# Designing a nanobody against ejaculatory bulb-specific protein 3

The target is ejaculatory bulb-specific protein 3 from Obtectomera, or possibly one domain of it. The site spans helices and nearby loops, mixing hydrophobic side chains with charged ones.

Target sequence: MNVDDVISNRRLLIAYVKCVLEKGRCTPEGKELKSHITEALQSGCDKCTDRQRRSIRKVIKHLIHNENNYWNQLVNMYDPNKIYSKMYERELGTI

Starting nanobody: QVQLQESGGGLVQAGGSLRLSCVASGRIFSTNMVVWFRQAPGKERKFVAAISGGLAEYAESVKGRFTISRDNAKNTVHLQMNSLKPEDTAVYYCHSLKVLRKGSYWGKGTQVTVSS

Predicted starting complex, target first:
Amino acid sequence: MNVDDVISNRRLLIAYVKCVLEKGRCTPEGKELKSHITEALQSGCDKCTDRQRRSIRKVIKHLIHNENNYWNQLVNMYDPNKIYSKMYERELGTI
Amino acid sequence: QVQLQESGGGLVQAGGSLRLSCVASGRIFSTNMVVWFRQAPGKERKFVAAISGGLAEYAESVKGRFTISRDNAKNTVHLQMNSLKPEDTAVYYCHSLKVLRKGSYWGKGTQVTVSS
């Protein structure tokens, strides 16, 4: 998956986010993003590779800045105690 | 190479207190998020408390009773557990990670048993 291409295509990004929220159909690429987003919000991506961490960092930063409503829905679903999401907002939200 | 060591567990009567410690062998706690989890027999691991950048978060079930703190000079994170209840009985694990970066470490756990 090329994360830069996904971020730059809002229609594609929203389709993937809906897959992650279980509100839409999941392609293989959508399932891959779902696994990374859920790991990031549930464990801080402790089992991810360095490449996966870099990729999901870009996606999360983009969601925080440009798709805040969807970001909040993802947080409510996967990080209801706001452990990792508060960290991501503080680290990525100001840049 | 970082290793985490929990200590301070034991048997305590309900209403009592324990102080858990998590010591790292490397210089990691000043920048890492540290999370305490607990796991009772036959149950899923549950979030207890986390500290990152001087900010603490708590599970609702422990708010007001538990306090997480960090001593960067000793490379140690503490969990002060007051007003303990039998429901707090579990193995307590510390987990240290850099958010979205390499460097995830787990301790082996320490047993806390609260008798009624």

Every structure and outcome here is computed by a prediction model, and none is measured. Numbering runs sequentially along each chain, without an antibody scheme. Substitutions are made in the working design, the best nanobody so far.

1. What does S52G + E57K + L97G do, when the binder's Ser52 touches target Met87 and hydrogen-bonds to Arg90, its Glu57 salt-bridges to target Lys86, and its Leu97 rests on target Gly44? The design ranks lower than the start, which stays. No reliable complex emerges, though repulsion between the new lysine and target Lys86 may contribute.

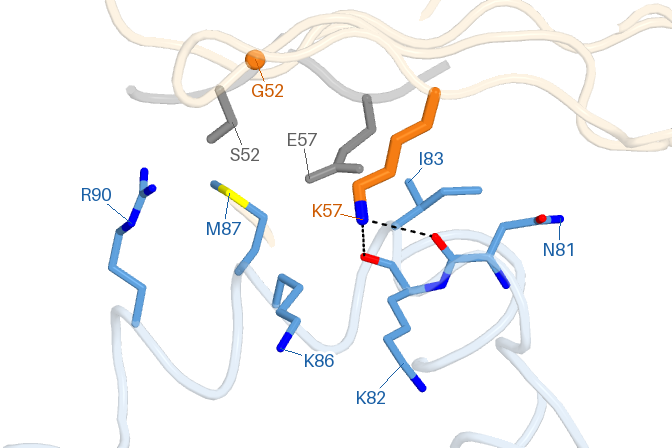
E57K and S52G near target Lys86, Met87 and Arg90, with old side chains gray, new ones orange and target residues blue. Throughout, dashed lines are the polar contacts of just the one model drawn; only those that persist from model to model count as bonds in the text.

2. What about E57I + V99L + R101S, replacing that glutamate, a valine against target Met87 and Tyr88, and an arginine near target Arg57? This is predicted to be advantageous and becomes the working design. Binder Ile57 lies against target Lys86, Leu99 adds target Tyr84, and Ser101 grazes target Arg53. Extra hydrophobic contact and relief of charge repulsion could both help.

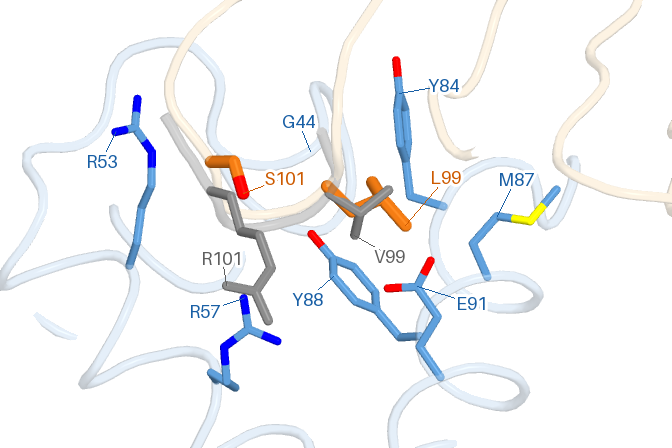
V99L and R101S with target Arg53, Arg57, Tyr84, Met87 and Tyr88.

3. How does L55Q + S101I + K102Y fare, given that the leucine contacts target Met87, the serine grazes Arg53, and the lysine brushes Asp50 and Arg53? It is expected to be a much weaker binder than the working design. Its placement is uncertain, but glutamine may cover target Met87 less well.

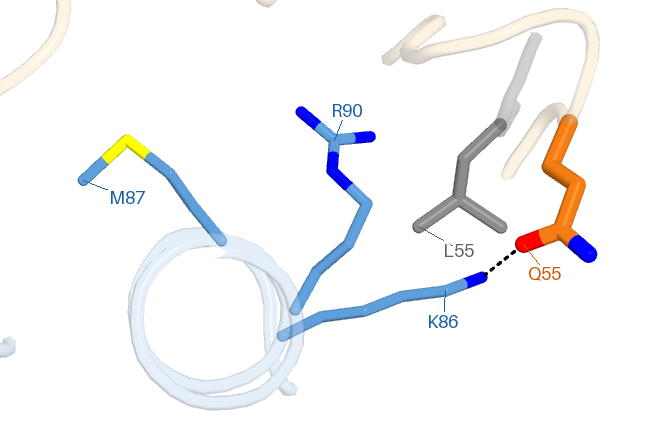
L55Q beside target Lys86, Met87 and Arg90.

4. What happens with K102Q alone, at the lysine that just reaches target Asp50 and Arg53? It is expected to reduce affinity and is dropped. There is no dependable pose, and such faint original contacts do not explain the loss.

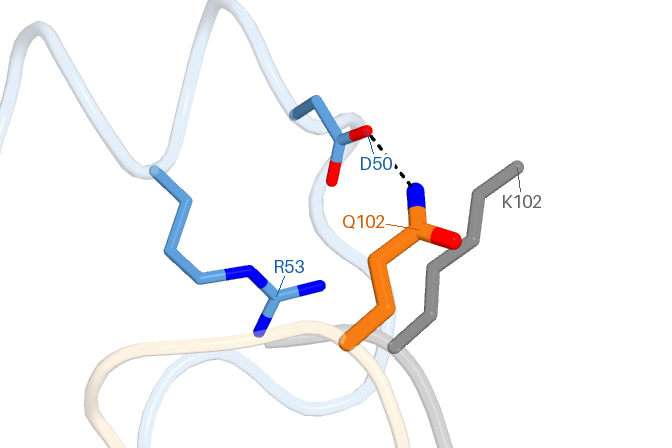
K102Q with target Asp50 and Arg53.

5. Where does M33L + S52E + S101N lead? The methionine sits against target Ile83, Tyr84 and Met87, the first serine meets Met87 and has a backbone hydrogen bond with Arg90, and the second skims Arg53. The design ranks lower. Without a trustworthy complex, no single substitution can be blamed.

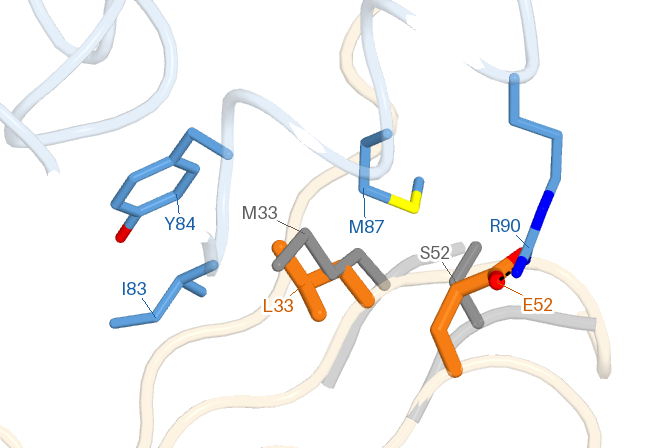
M33L and S52E among target Ile83, Tyr84, Met87 and Arg90.

6. What follows from L55Q + I57K + S101Y, at residues touching target Met87, Lys86 and, lightly, Arg53? The set is predicted to be severely damaging. The binding mode is unresolved, but two earlier suspects recur: a polar residue by target Met87 and a positive charge by Lys86.

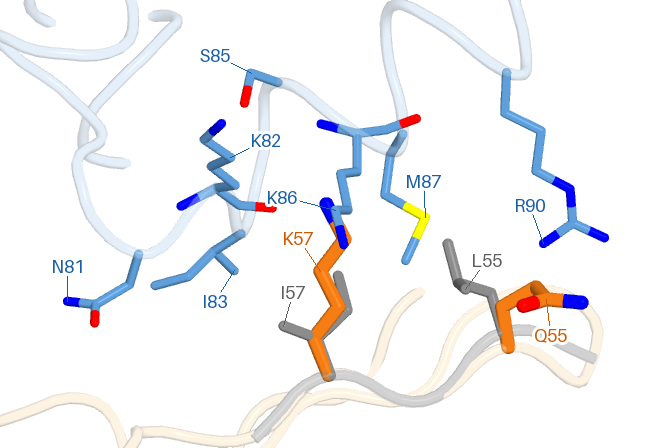
I57K and L55Q laid onto the earlier pose, near target Ile83, Lys86 and Met87.

7. How does the site respond to L100Y, at a CDR3 leucine nestled against target Cys45, Arg57 and Tyr88? A weaker binder is expected, so leucine stays. The model cannot place this design with confidence; perhaps tyrosine's rigid ring is too large here.

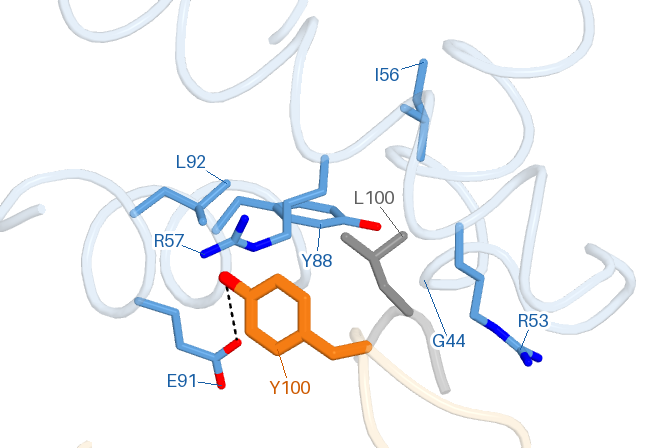
L100Y with target Ile56, Arg57 and Tyr88.

8. What comes of S52G + H95K + K102Q, where the serine meets target Met87 and Arg90, the histidine grazes Asp46 and Tyr84, and the lysine brushes Asp50 and Arg53? It is expected to enhance affinity greatly, and all three substitutions enter the working design. Binder Lys95 salt-bridges to target Asp46 and hydrogen-bonds to Tyr84 and the Ser43 backbone. The new glycine and glutamine make only light contact. Elsewhere, binder Gly53 gains a backbone hydrogen bond to target Arg90, Ile57 reaches target Met87, and Leu100 reaches target Ile56. The Lys95 network is a plausible cause, especially as K102Q alone ranks lower, but this design does not isolate it.

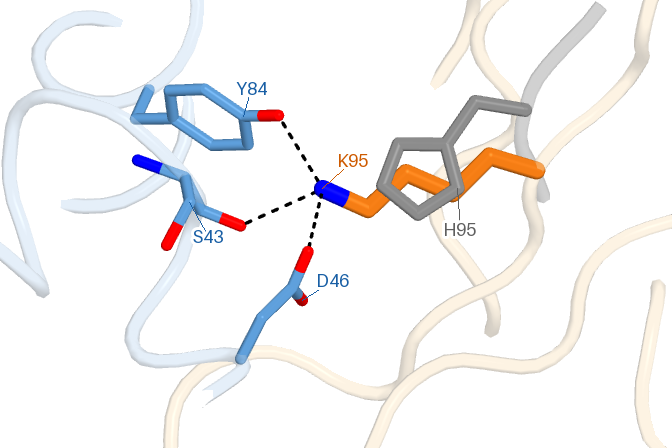
H95K with target Ser43, Asp46 and Tyr84.

9. And K95N + L99I + S104Y, changing that lysine, a leucine against target Met87, Tyr88 and Glu91, and a serine hydrogen-bonded to target Asp46? It ranks far below the new working design. No convincing pose results, but replacing both partners of target Asp46 is probably costly.

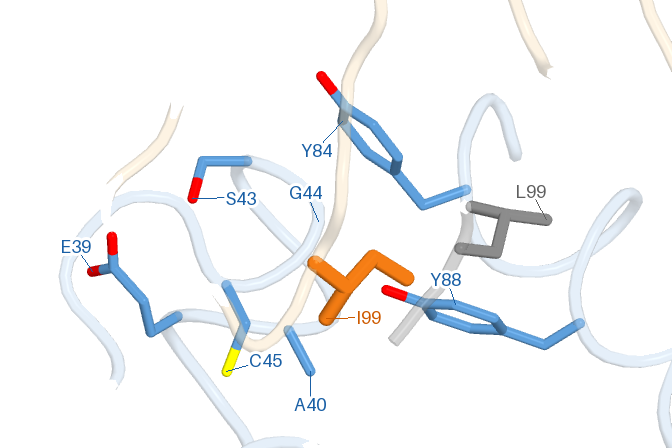
L99I laid onto the earlier pose, near target Gly44, Tyr84 and Tyr88.

10. What does M33F do in CDR1, where methionine covers target Ile83, Tyr84 and Met87? It is predicted to be damaging and is not kept. The ring retains target Met87 but trades Ile83 and Tyr84 for Arg90 and Glu91, while binder Lys95 loses its bond to target Tyr84. Flexible methionine seems to fit the hydrophobic patch better.

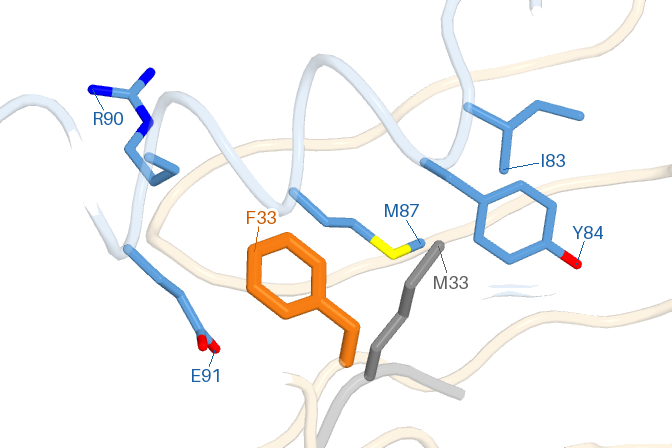
M33F with target Ile83, Tyr84, Met87, Arg90 and Glu91.

11. How about A50V + G52S + S104E, when the alanine skims target Ile83, the glycine skims Met87, and the serine bonds to Asp46? Expected affinity falls sharply. The geometry is uncertain, though glutamate would plausibly repel target Asp46.

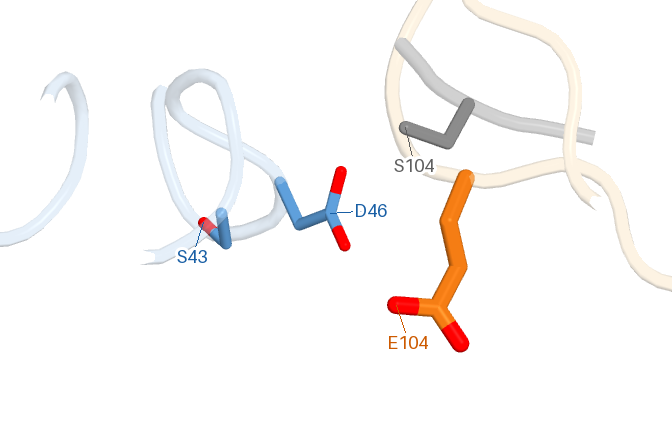
S104E laid onto the earlier pose, beside target Ser43 and Asp46.

12. What should we expect of M33F + L55E + S104R, replacing the methionine on target Ile83, Tyr84 and Met87, the leucine on Lys86 and Met87, and the serine bonded to Asp46? This design ranks far lower, with no reliable placement. Although the new charges look complementary, they may not repay the loss of packing and a short hydrogen-bonding side chain.

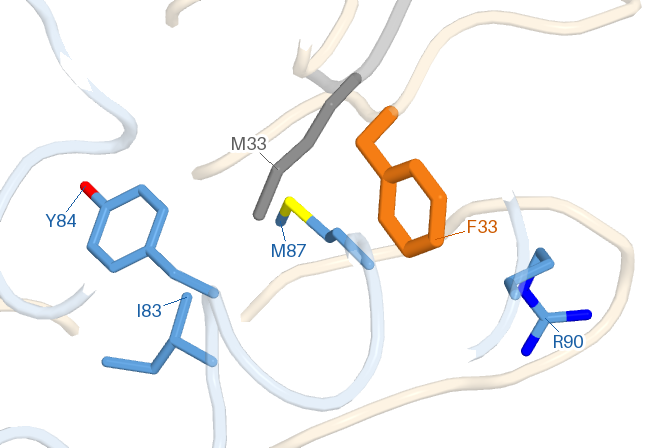
M33F near target Ile83, Tyr84, Met87 and Arg90.

13. What is the effect of A50F + G53Q + S101E, where the alanine grazes target Ile83, the glycine's backbone bonds to Arg90, and the serine brushes Asp50, Arg53 and Arg57? A much weaker binder is expected. No clear complex forms in the model; enlarging three small residues together may crowd the interface.

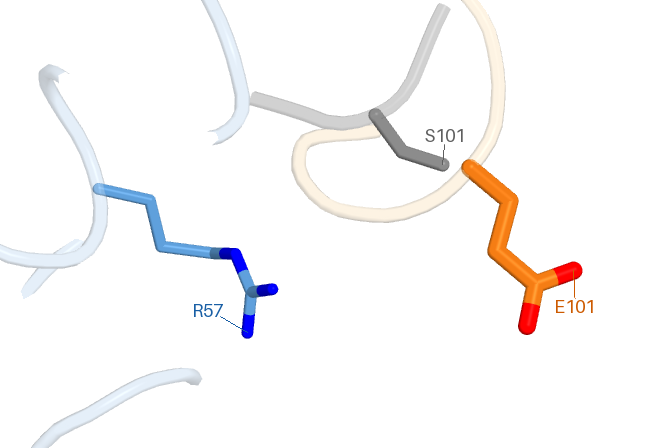
S101E with target Arg57.

14. How does L100M compare, at the leucine lying against target Cys45, Ile56, Arg57 and Tyr88? It is predicted to be highly damaging, and the pose is unsettled. Taken with the tyrosine result, this suggests that leucine's compact, branched shape matters beyond its hydrophobicity.

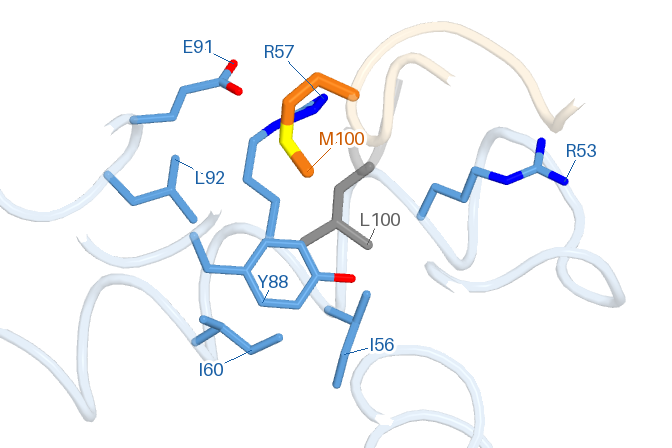
L100M laid onto the earlier pose, among target Ile56, Arg57 and Tyr88.

15. What happens with K95L, at the lysine linking target Ser43, Asp46 and Tyr84? It is expected to reduce affinity greatly, so lysine stays. There is no credible pose to inspect, but leucine's side chain can form neither salt bridge nor hydrogen bond, which supports a major role for that network.

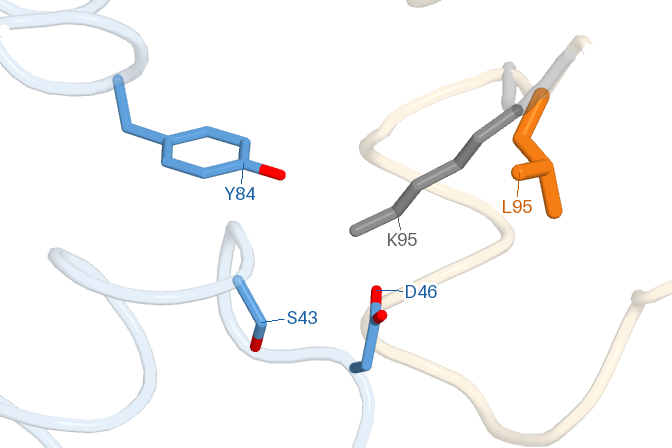
K95L laid onto the earlier pose, with target Ser43, Asp46 and Tyr84.

16. And G53S, at the CDR2 glycine whose backbone bonds to target Arg90? The design ranks higher, and the substitution is kept. Serine rests against target Arg90 and Glu91 and hydrogen-bonds to the latter. Its hydroxyl probably adds a polar contact without much bulk.

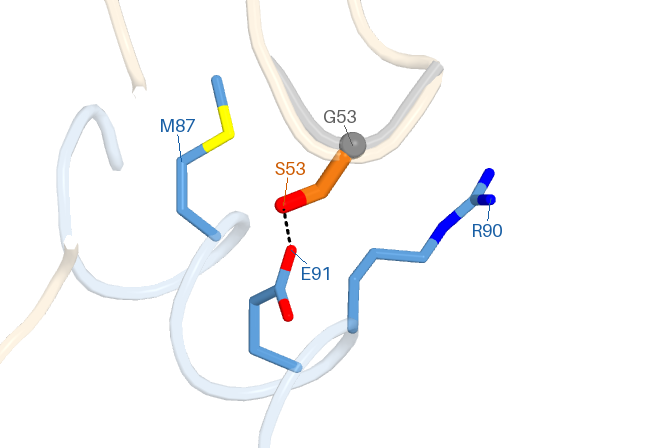
G53S with target Met87, Arg90 and Glu91.

The best design overall carries S52G + G53S + E57I + H95K + V99L + R101S + K102Q. It ranks far higher than the start, and its interface is predicted with moderate confidence.

Final nanobody: QVQLQESGGGLVQAGGSLRLSCVASGRIFSTNMVVWFRQAPGKERKFVAAIGSGLAIYAESVKGRFTISRDNAKNTVHLQMNSLKPEDTAVYYCKSLKLLSQGSYWGKGTQVTVSS

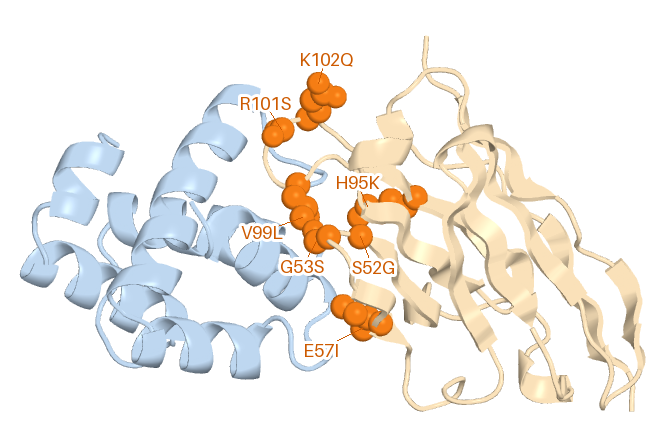
The final complex, with the target pale blue, the binder pale orange and side chains that differ from the start as orange spheres.

What, then, does this target want? The predictions favor a polar anchor at target Asp46, supplied by binder Lys95 and Ser104. They also favor flexible or branched hydrophobic side chains over the target helix from Ile83 to Tyr88, here binder Met33, Leu55, Ile57 and Leu99, with Leu100 reaching from target Tyr88 to Cys45, Ile56 and Arg57. A small hydrogen-bond donor at binder position 53 suits target Glu91.

Single substitutions argue against phenylalanine at binder position 33, leucine at 95, and tyrosine or methionine at 100. Less firmly, because the evidence comes from combined substitutions, the predictions disfavor polar residues at 55, lysine at 57, and larger side chains at 50 and 104.